# Reading the interface between a minibinder and KhpA

Our target is KhpA, an RNA-binding protein from Bacillota, and the sequence we use may cover just one domain: MQDLVQFIVTNLADDAENIDVELIENDNNSEIIITAPKSEIGKIIGKQGRIAKAIRTLVKAGGSKTGKRYVVTINEK

Our starting design is a minibinder of 87 residues: NNNNVTKKEVEKAKKDVMKLIKSLFDKLGSSVKELEELVKAFSKMGRKLRKMLKEASDDLKDDIAMIMVQRMLGYMYLKHIIKKKKQ

Predicted complex (target, then binder):
């Protein structure tokens, strides 16, 4: 799941080196934390939040395949 | 109304795209040949969604655009997986 999110962020951002993707694994839920500077956060969220929603949809579908639940959090720095 | 696209057609497209995305994750370990067939299905859905967007009333366009983004991200990842398998 981290690889999926990292791939998407790398393709959307102009400066992907300033975007951090962290995976925190838990027994019940795992958390994927995207931390991006203000200049990049809009590209990850997308117009009307469509990209962020689509990322969550894909992560949900992939998590269901492996029986894992993922929560995607997007933070501004 | 005089638009060719109905709300039911948009809901079917949404379900069809979700099936494609689930199939992508089910087939991550599959052969390049099987994944290439899935690429064809994603491409066909993309053409259908673009036509639907042009023909839909304004109140449906946001829903179609959301489905198009979901399909696009899935398609990008599918192509990425195929590229890695060919290495």
């Amino acid at each position: 799941m981290q690889d999926l999110v990292q791939f998407i962020v790398t393709n959307l951002a102009d400066d992907a080196e300033n975007i951090d993707v962290e995976l925190i694994e838990n027994d019940n839920n795992s958390e994927i934390i995207i931390t991006a500077p203000k200049s990049e956060i809009g590209k990850i969220i997308g117009k009307q939040g469509r990209i962020a929603k689509a990322i969550r949809t894909l992560v949900k579908a992939g998590g269901s395949k492996t029986g894992k639940r993922y929560v995607v959090t997007i933070n501004e720095k | 109304n005089n638009n060719n696209v109905t709300k039911k057609e948009v809901e079917k497209a949404k379900k069809d795209v979700m099936k494609l995305i689930k199939s992508l994750f089910d087939k991550l370990g599959s052969s390049v040949k099987e994944l290439e067939e899935l690429v064809k299905a994603f491409s066909k859905m993309g053409r259908k969604l673009r036509k639907m967007l042009k023909e839909a009333s304004d109140d449906l366009k946001d829903d179609i655009a959301m489905i198009m983004v979901q399909r696009m991200l899935g398609y990008m990842y599918l192509k990425h997986i195929i590229k890695k398998k060919k290495q």

Let's get our bearings at the site, which is mostly helical. The target offers a hydrophobic surface that includes Leu4, Phe7, Ile8, Ile51, Ala54 and Leu58, along with the positively charged Arg50, Lys53 and Lys65. The binder meets it with helices 1 and 3.

Every structure and binding change I describe is a computational prediction, and none has been observed in an experiment. We compare each mutant with the parent, meaning the best design so far.

## Around the target's Arg50 and Leu58

We begin in binder helix 3, with methionine 66 to aspartate. The methionine rests against the target's Arg50, Lys53 and Ala54. The predicted binding call is an improvement on the parent. Asp66 forms salt bridges with Arg50 and Lys53, so a carboxylate seems to suit this basic patch better than a hydrophobic chain does. We carry it forward.

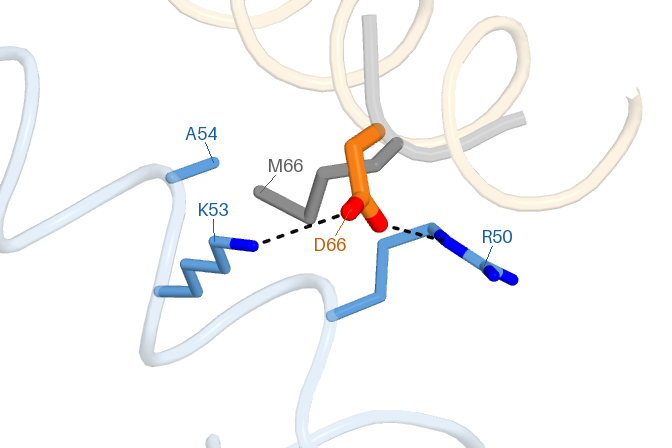
Binder methionine 66 to aspartate, with the old side chain in gray, the new one in orange, and target Arg50, Lys53 and Ala54 in blue. In every panel, a dashed line is a polar contact in that particular model; the description keeps to bonds found in a majority of the models.

One turn back, we change aspartate 62 to alanine. This aspartate also has a salt bridge to the target's Arg50. The prediction is a probable wash. Alanine only grazes Arg50, and perhaps the bridge is dispensable because binder Asp66 already pairs with that charge. We keep Asp62.

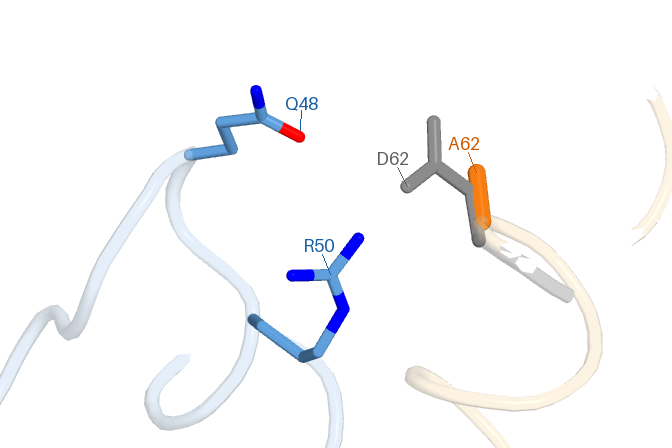
Binder aspartate 62 to alanine, near target Gln48 and Arg50.

Further along helix 3, take glycine 74 to alanine. The glycine hardly reaches the target's Leu58. In the model, this mutant performs better than the parent. The new methyl group sits against Leu58. Meanwhile, binder Phe25 picks up target Met1, and binder Leu73 lets go of target Ile55 and Leu58. Alanine plausibly fills a small gap and steadies the helix, and it joins the parent.

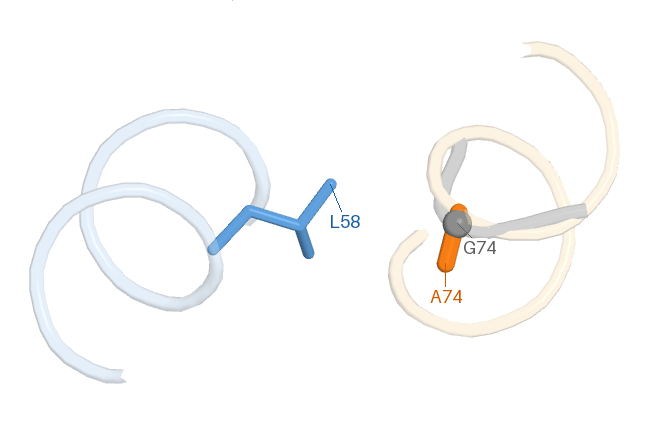
Binder glycine 74 to alanine, beside target Leu58.

## Along binder helix 1

Now consider lysine 27 to leucine, where the lysine has no lasting contact with the target. This mutant is expected to bind about as strongly as the parent. Leucine finds no steady partner either, which probably explains the result, and we leave it behind.

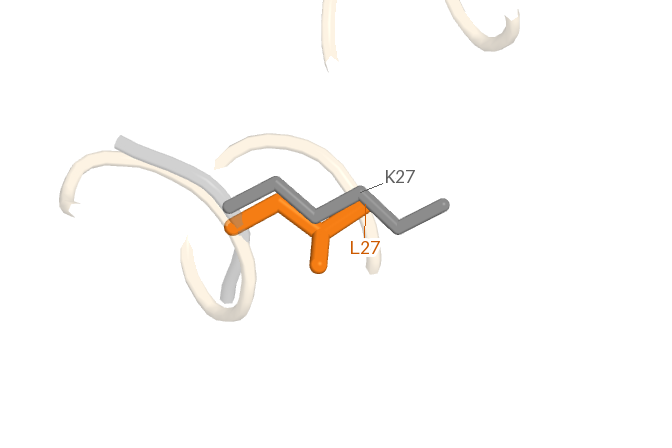
Binder lysine 27 to leucine, with no target residue near enough to draw.

What about isoleucine 21 to valine? The isoleucine leans on the target's Leu58. The computed outcome is flat for binding. Valine still reaches Leu58, so the extra carbon apparently adds little. The parent stays as it is.

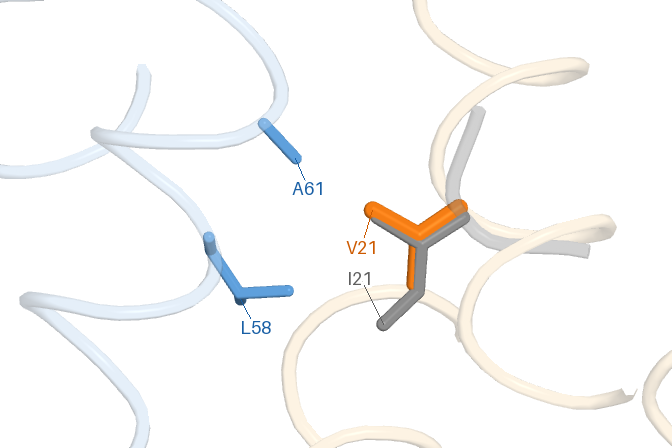
Binder isoleucine 21 to valine, with target Leu58 and Ala61.

## Helix 3 against the target's Phe7 and Ile51

Toward the end of helix 3, we try histidine 80 to arginine. The histidine lies against the target's Phe7. Predicted binding is essentially unchanged. Arginine keeps that contact and adds a salt bridge to target Asp3. Its benefit may be offset by the cost of ordering a flexible chain and stripping water from the charges. His80 stays.

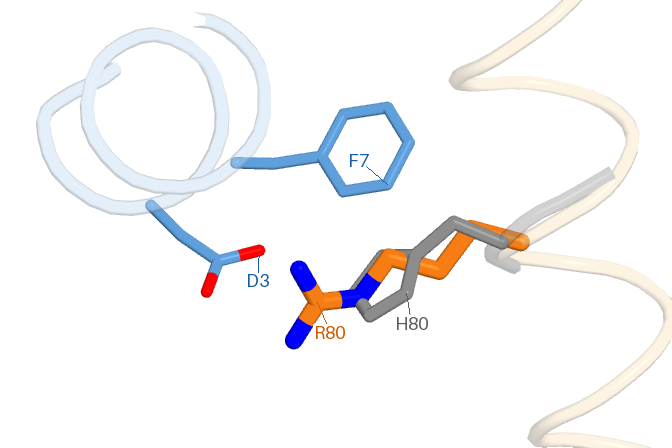
Binder histidine 80 to arginine, with target Asp3 and Phe7.

Next is valine 69 to tyrosine. In the middle of the same helix, the valine touches the target's Arg50, Ile51 and Ala54. The model calls this a probable impairment. Tyrosine keeps Arg50 and Ile51 but loses Ala54. Elsewhere, binder Leu73 regains target Ile55, and binder Phe25 loses target Met1. The ring may be too bulky to sit as valine does, so we pass it over.

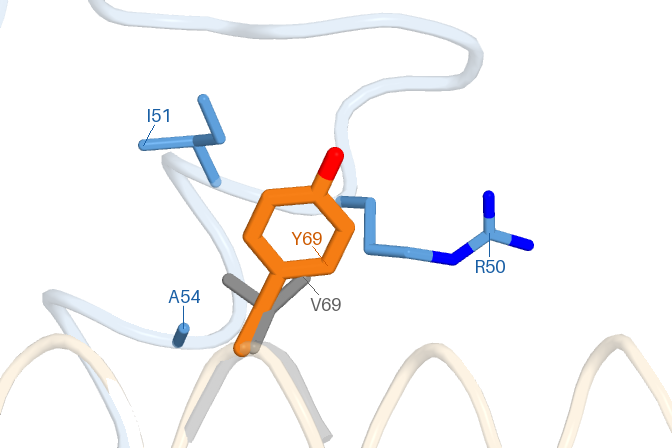
Binder valine 69 to tyrosine, among target Arg50, Ile51 and Ala54.

From the same starting contacts, we try valine 69 to tryptophan. This mutant is predicted to perform worse than the parent. The contacts shift just as they do with tyrosine, which supports the idea that a large ring here nudges the binder out of its preferred seat. We keep the valine.

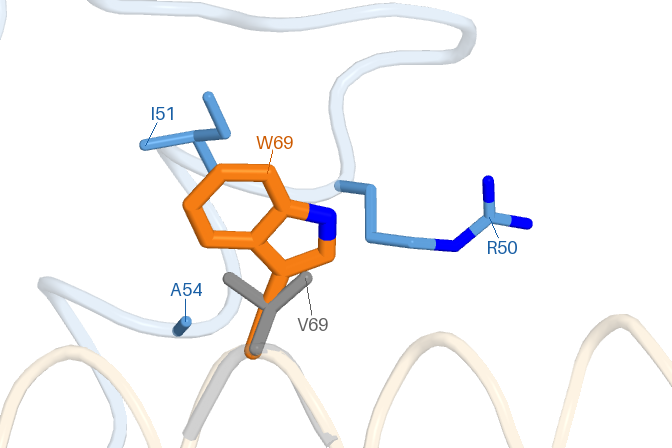
Binder valine 69 to tryptophan, among target Arg50, Ile51 and Ala54.

Two turns along comes tyrosine 77 to arginine. In the parent, this ring lies on the target's Leu4 and Phe7. By prediction, the mutant binds far less strongly. The model cannot place it reliably, so I have no new contacts to describe. Presumably a charged chain is a poor replacement for a ring on this hydrophobic patch. Tyr77 remains.

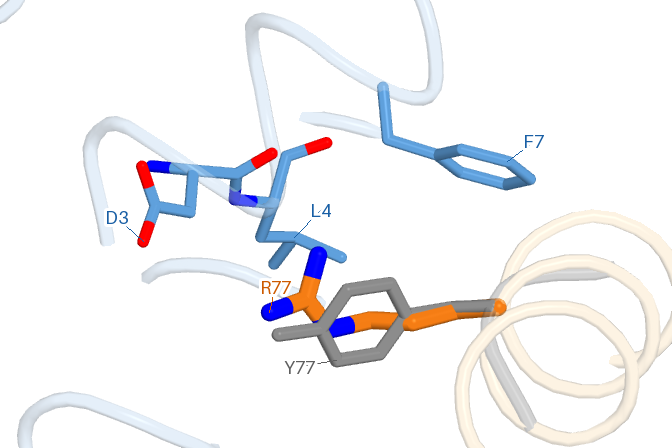
Binder tyrosine 77 to arginine, laid onto the parent's pose, with target Asp3, Leu4 and Phe7.

## The basic patch and the Phe7 edge

Here we make two substitutions together, aspartate 66 to tyrosine and histidine 80 to methionine. The aspartate bridges to the target's Arg50 and Lys53, while the histidine touches its Phe7. The computed outcome is strongly negative for binding, and no trustworthy arrangement of the complex emerges. Losing the negative charge is a reasonable suspect, but this pair alone cannot assign the blame. We take neither.

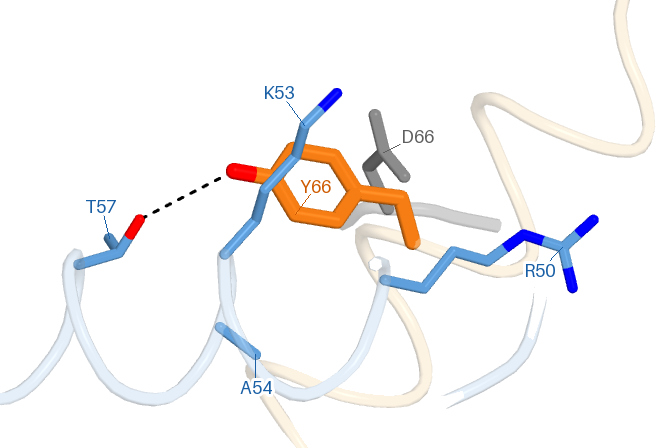
Binder aspartate 66 to tyrosine, one substitution of the pair, with target Arg50, Lys53, Ala54 and Thr57.

Now take histidine 80 to tryptophan, again replacing the ring that meets the target's Phe7. The predicted call is about unchanged from the parent. Tryptophan also rests on Phe7 and finds no further partner, so its larger surface seems to be tolerated without being useful. We stay with histidine.

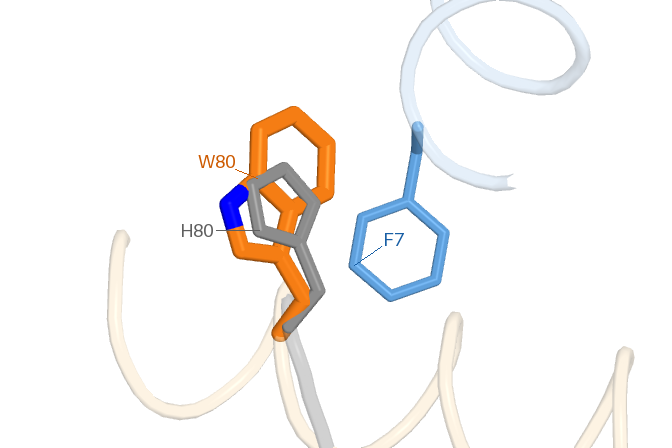
Binder histidine 80 to tryptophan, beside target Phe7.

Then we make aspartate 66 to tyrosine by itself, at the position paired with the target's Arg50 and Lys53. The model points to a large impairment. Tyrosine touches Lys53 and hydrogen bonds to target Thr57, while binder Gln70 trades its packing against Thr57 for a hydrogen bond. These apparently cannot replace the salt bridges, so Asp66 stays. This substitution could account for the earlier pair's result, though the effect of Met80 remains unknown.

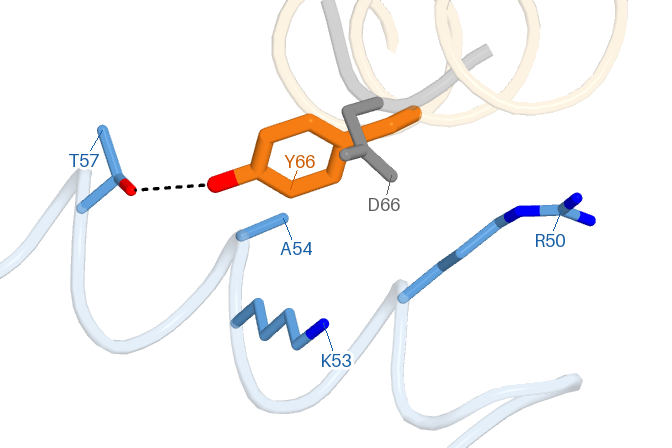
Binder aspartate 66 to tyrosine, with target Arg50, Lys53, Ala54 and Thr57.

## Across the hydrophobic face

Back on helix 1, we change phenylalanine 25 to glutamine. The phenylalanine nestles among the target's Met1, Leu4, Ala61 and Gly62, and has a backbone hydrogen bond to its Lys65. In the model, this mutant performs far worse than the parent. Glutamine retains only Gly62, although binder Leu73 recovers target Leu58. A flexible polar chain likely cannot fill the hydrophobic space that the ring occupies. We keep Phe25.

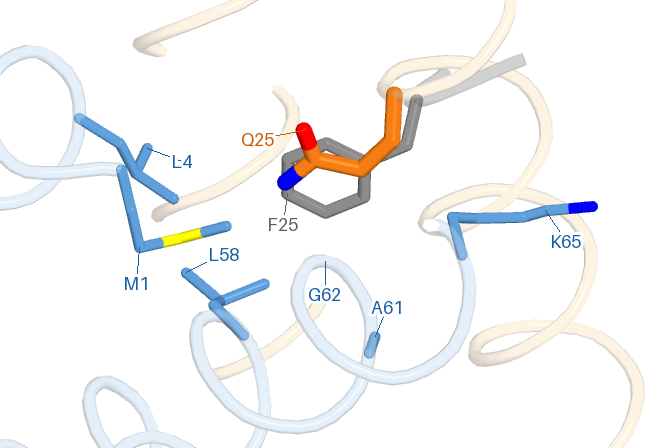
Binder phenylalanine 25 to glutamine, with target Met1, Leu4, Leu58, Ala61, Gly62 and Lys65.

On helix 3, we combine alanine 65 to leucine with valine 69 to alanine. Both original residues touch the target's Arg50, and the valine also meets its Ile51 and Ala54. The mutant is expected to bind about as strongly as the parent. Both new side chains contact only Arg50, and binder Leu73 regains target Ile55. Added bulk at one position may offset lost bulk at the other, or neither may matter much. Neither goes forward.

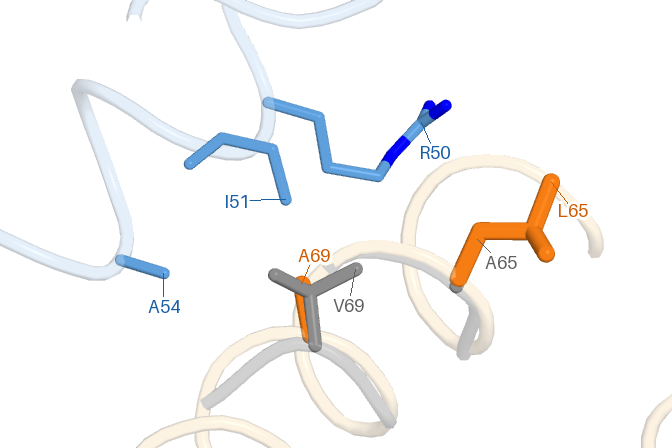
Binder alanine 65 to leucine and valine 69 to alanine, with target Arg50, Ile51 and Ala54.

We return to the neighbor of the target's Phe7 with histidine 80 to isoleucine. The computed outcome is strongly negative for binding. Isoleucine still touches Phe7, binder Leu73 regains target Ile55 and Leu58, and binder Phe25 loses target Met1. Those contacts don't explain so large a drop. Branching close to the backbone, which histidine, arginine and tryptophan lack, is one possible cause. The parent stands.

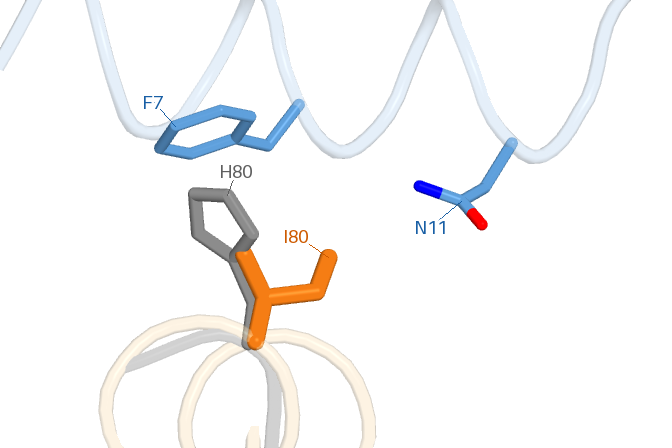
Binder histidine 80 to isoleucine, with target Phe7 and Asn11.

In the middle of helix 3, we pair glutamine 70 to aspartate with leucine 73 to valine. The glutamine touches the target's Ala54 and Thr57, and the leucine its Ile8 and Ala54. The prediction is a probable impairment. Both positions keep their partners and Val73 adds target Leu58, but binder Val69 loses Ala54. Both newcomers are shorter and less favorable in a helix, which may matter, though we can't separate their effects. We set the pair aside.

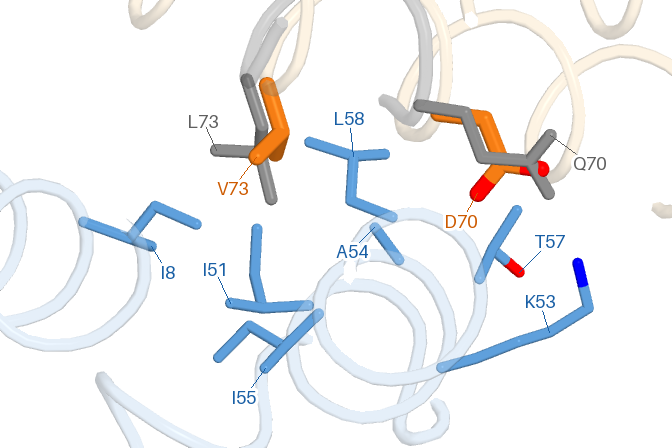
Binder glutamine 70 to aspartate and leucine 73 to valine, with target residues including Ile8, Ala54, Thr57 and Leu58.

Now try tyrosine 77 to glutamate, replacing the ring that covers the target's Leu4 and Phe7. This mutant is predicted to perform far worse than the parent, and its position on the target is uncertain. Since either charge fares badly here, the likely problem is the loss of the ring's hydrophobic packing. We keep the tyrosine.

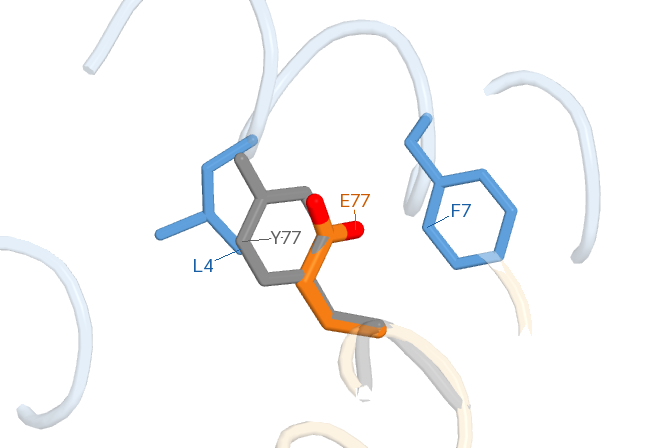
Binder tyrosine 77 to glutamate, laid onto the parent's pose, with target Leu4 and Phe7.

## Around the rim of the site

Consider alanine 65 to methionine, where the alanine on helix 3 meets the target's Arg50. The model suggests that this mutant binds about as strongly as the parent. Methionine touches the same arginine and nothing new, so there seems to be room here but little to gain. Ala65 stays.

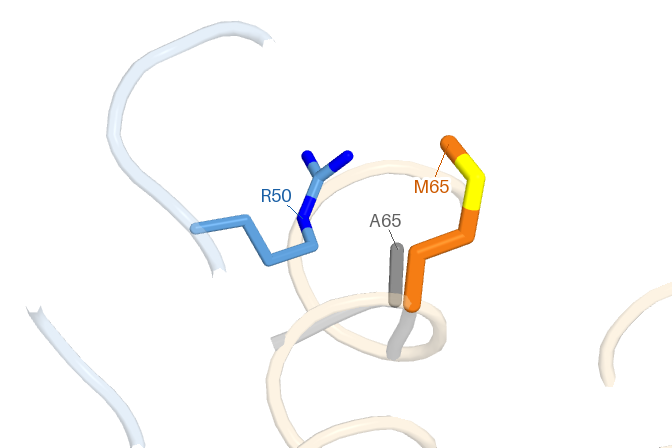
Binder alanine 65 to methionine, beside target Arg50.

Now we change both helices, with lysine 22 to aspartate and histidine 80 to glutamine. The lysine has no persistent target contact, and the histidine sits on the target's Phe7. The computed outcome is positive for binding. Gln80 keeps Phe7, while binder Asp22 and Phe25 both now pack against target Lys65. Swapping a positive charge for a negative one near Lys65 may help, although Asp22 shows no salt bridge. Neither substitution is tested alone, so we credit the pair and carry both forward.

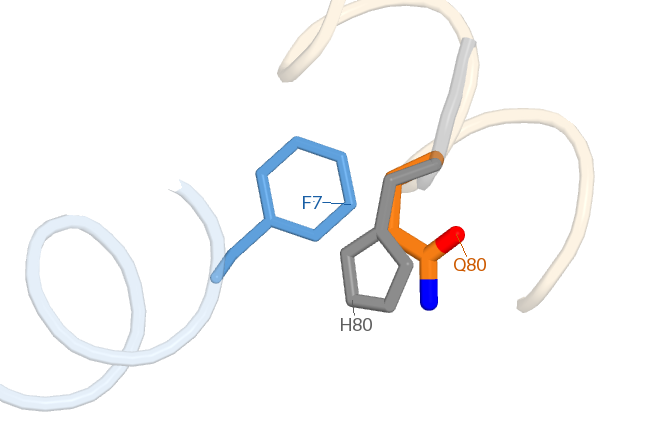
Binder histidine 80 to glutamine, one substitution of the pair, beside target Phe7.

## The interface as a whole

That mutant is our best design overall. It carries lysine 22 to aspartate, methionine 66 to aspartate, glycine 74 to alanine and histidine 80 to glutamine. Its predicted binding is far better than the starting design's, and its interface is modelled with confidence.

Here is its sequence: NNNNVTKKEVEKAKKDVMKLIDSLFDKLGSSVKELEELVKAFSKMGRKLRKMLKEASDDLKDDIADIMVQRMLAYMYLKQIIKKKKQ

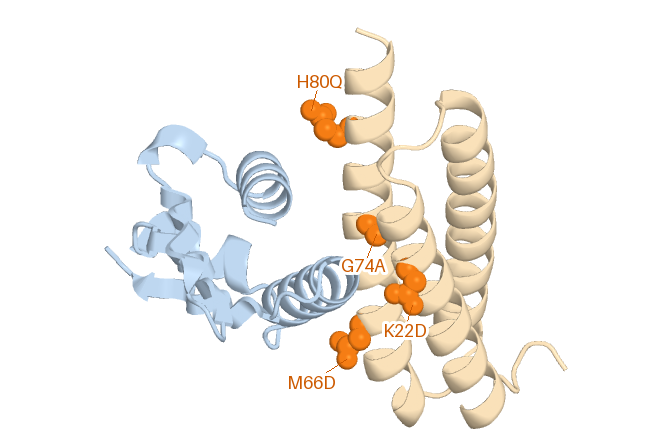
The whole final complex, with the target in pale blue, the binder in pale orange, and side chains that differ from the start as orange spheres.

So what does KhpA want from a binder? The predictions favor aromatic rings at binder positions 25 and 77, covering the hydrophobic surface around the target's Leu4, and an aspartate at 66, facing its Arg50 and Lys53. In the middle of helix 3, they favor a compact residue such as valine at 69 and alanine over glycine at 74, with Gln70 and Leu73 left in place. At the rim, they favor binder Asp22 and Gln80 together, while the substitutions tried at 21, 27, 62 and 65 make little difference.

The predictions argue against charge at binder position 77, glutamine at 25, tyrosine at 66, large rings at 69 and isoleucine at 80. They also suggest that a salt bridge is worth very different amounts in different places, mattering greatly at binder position 66 and little at 62 or 80.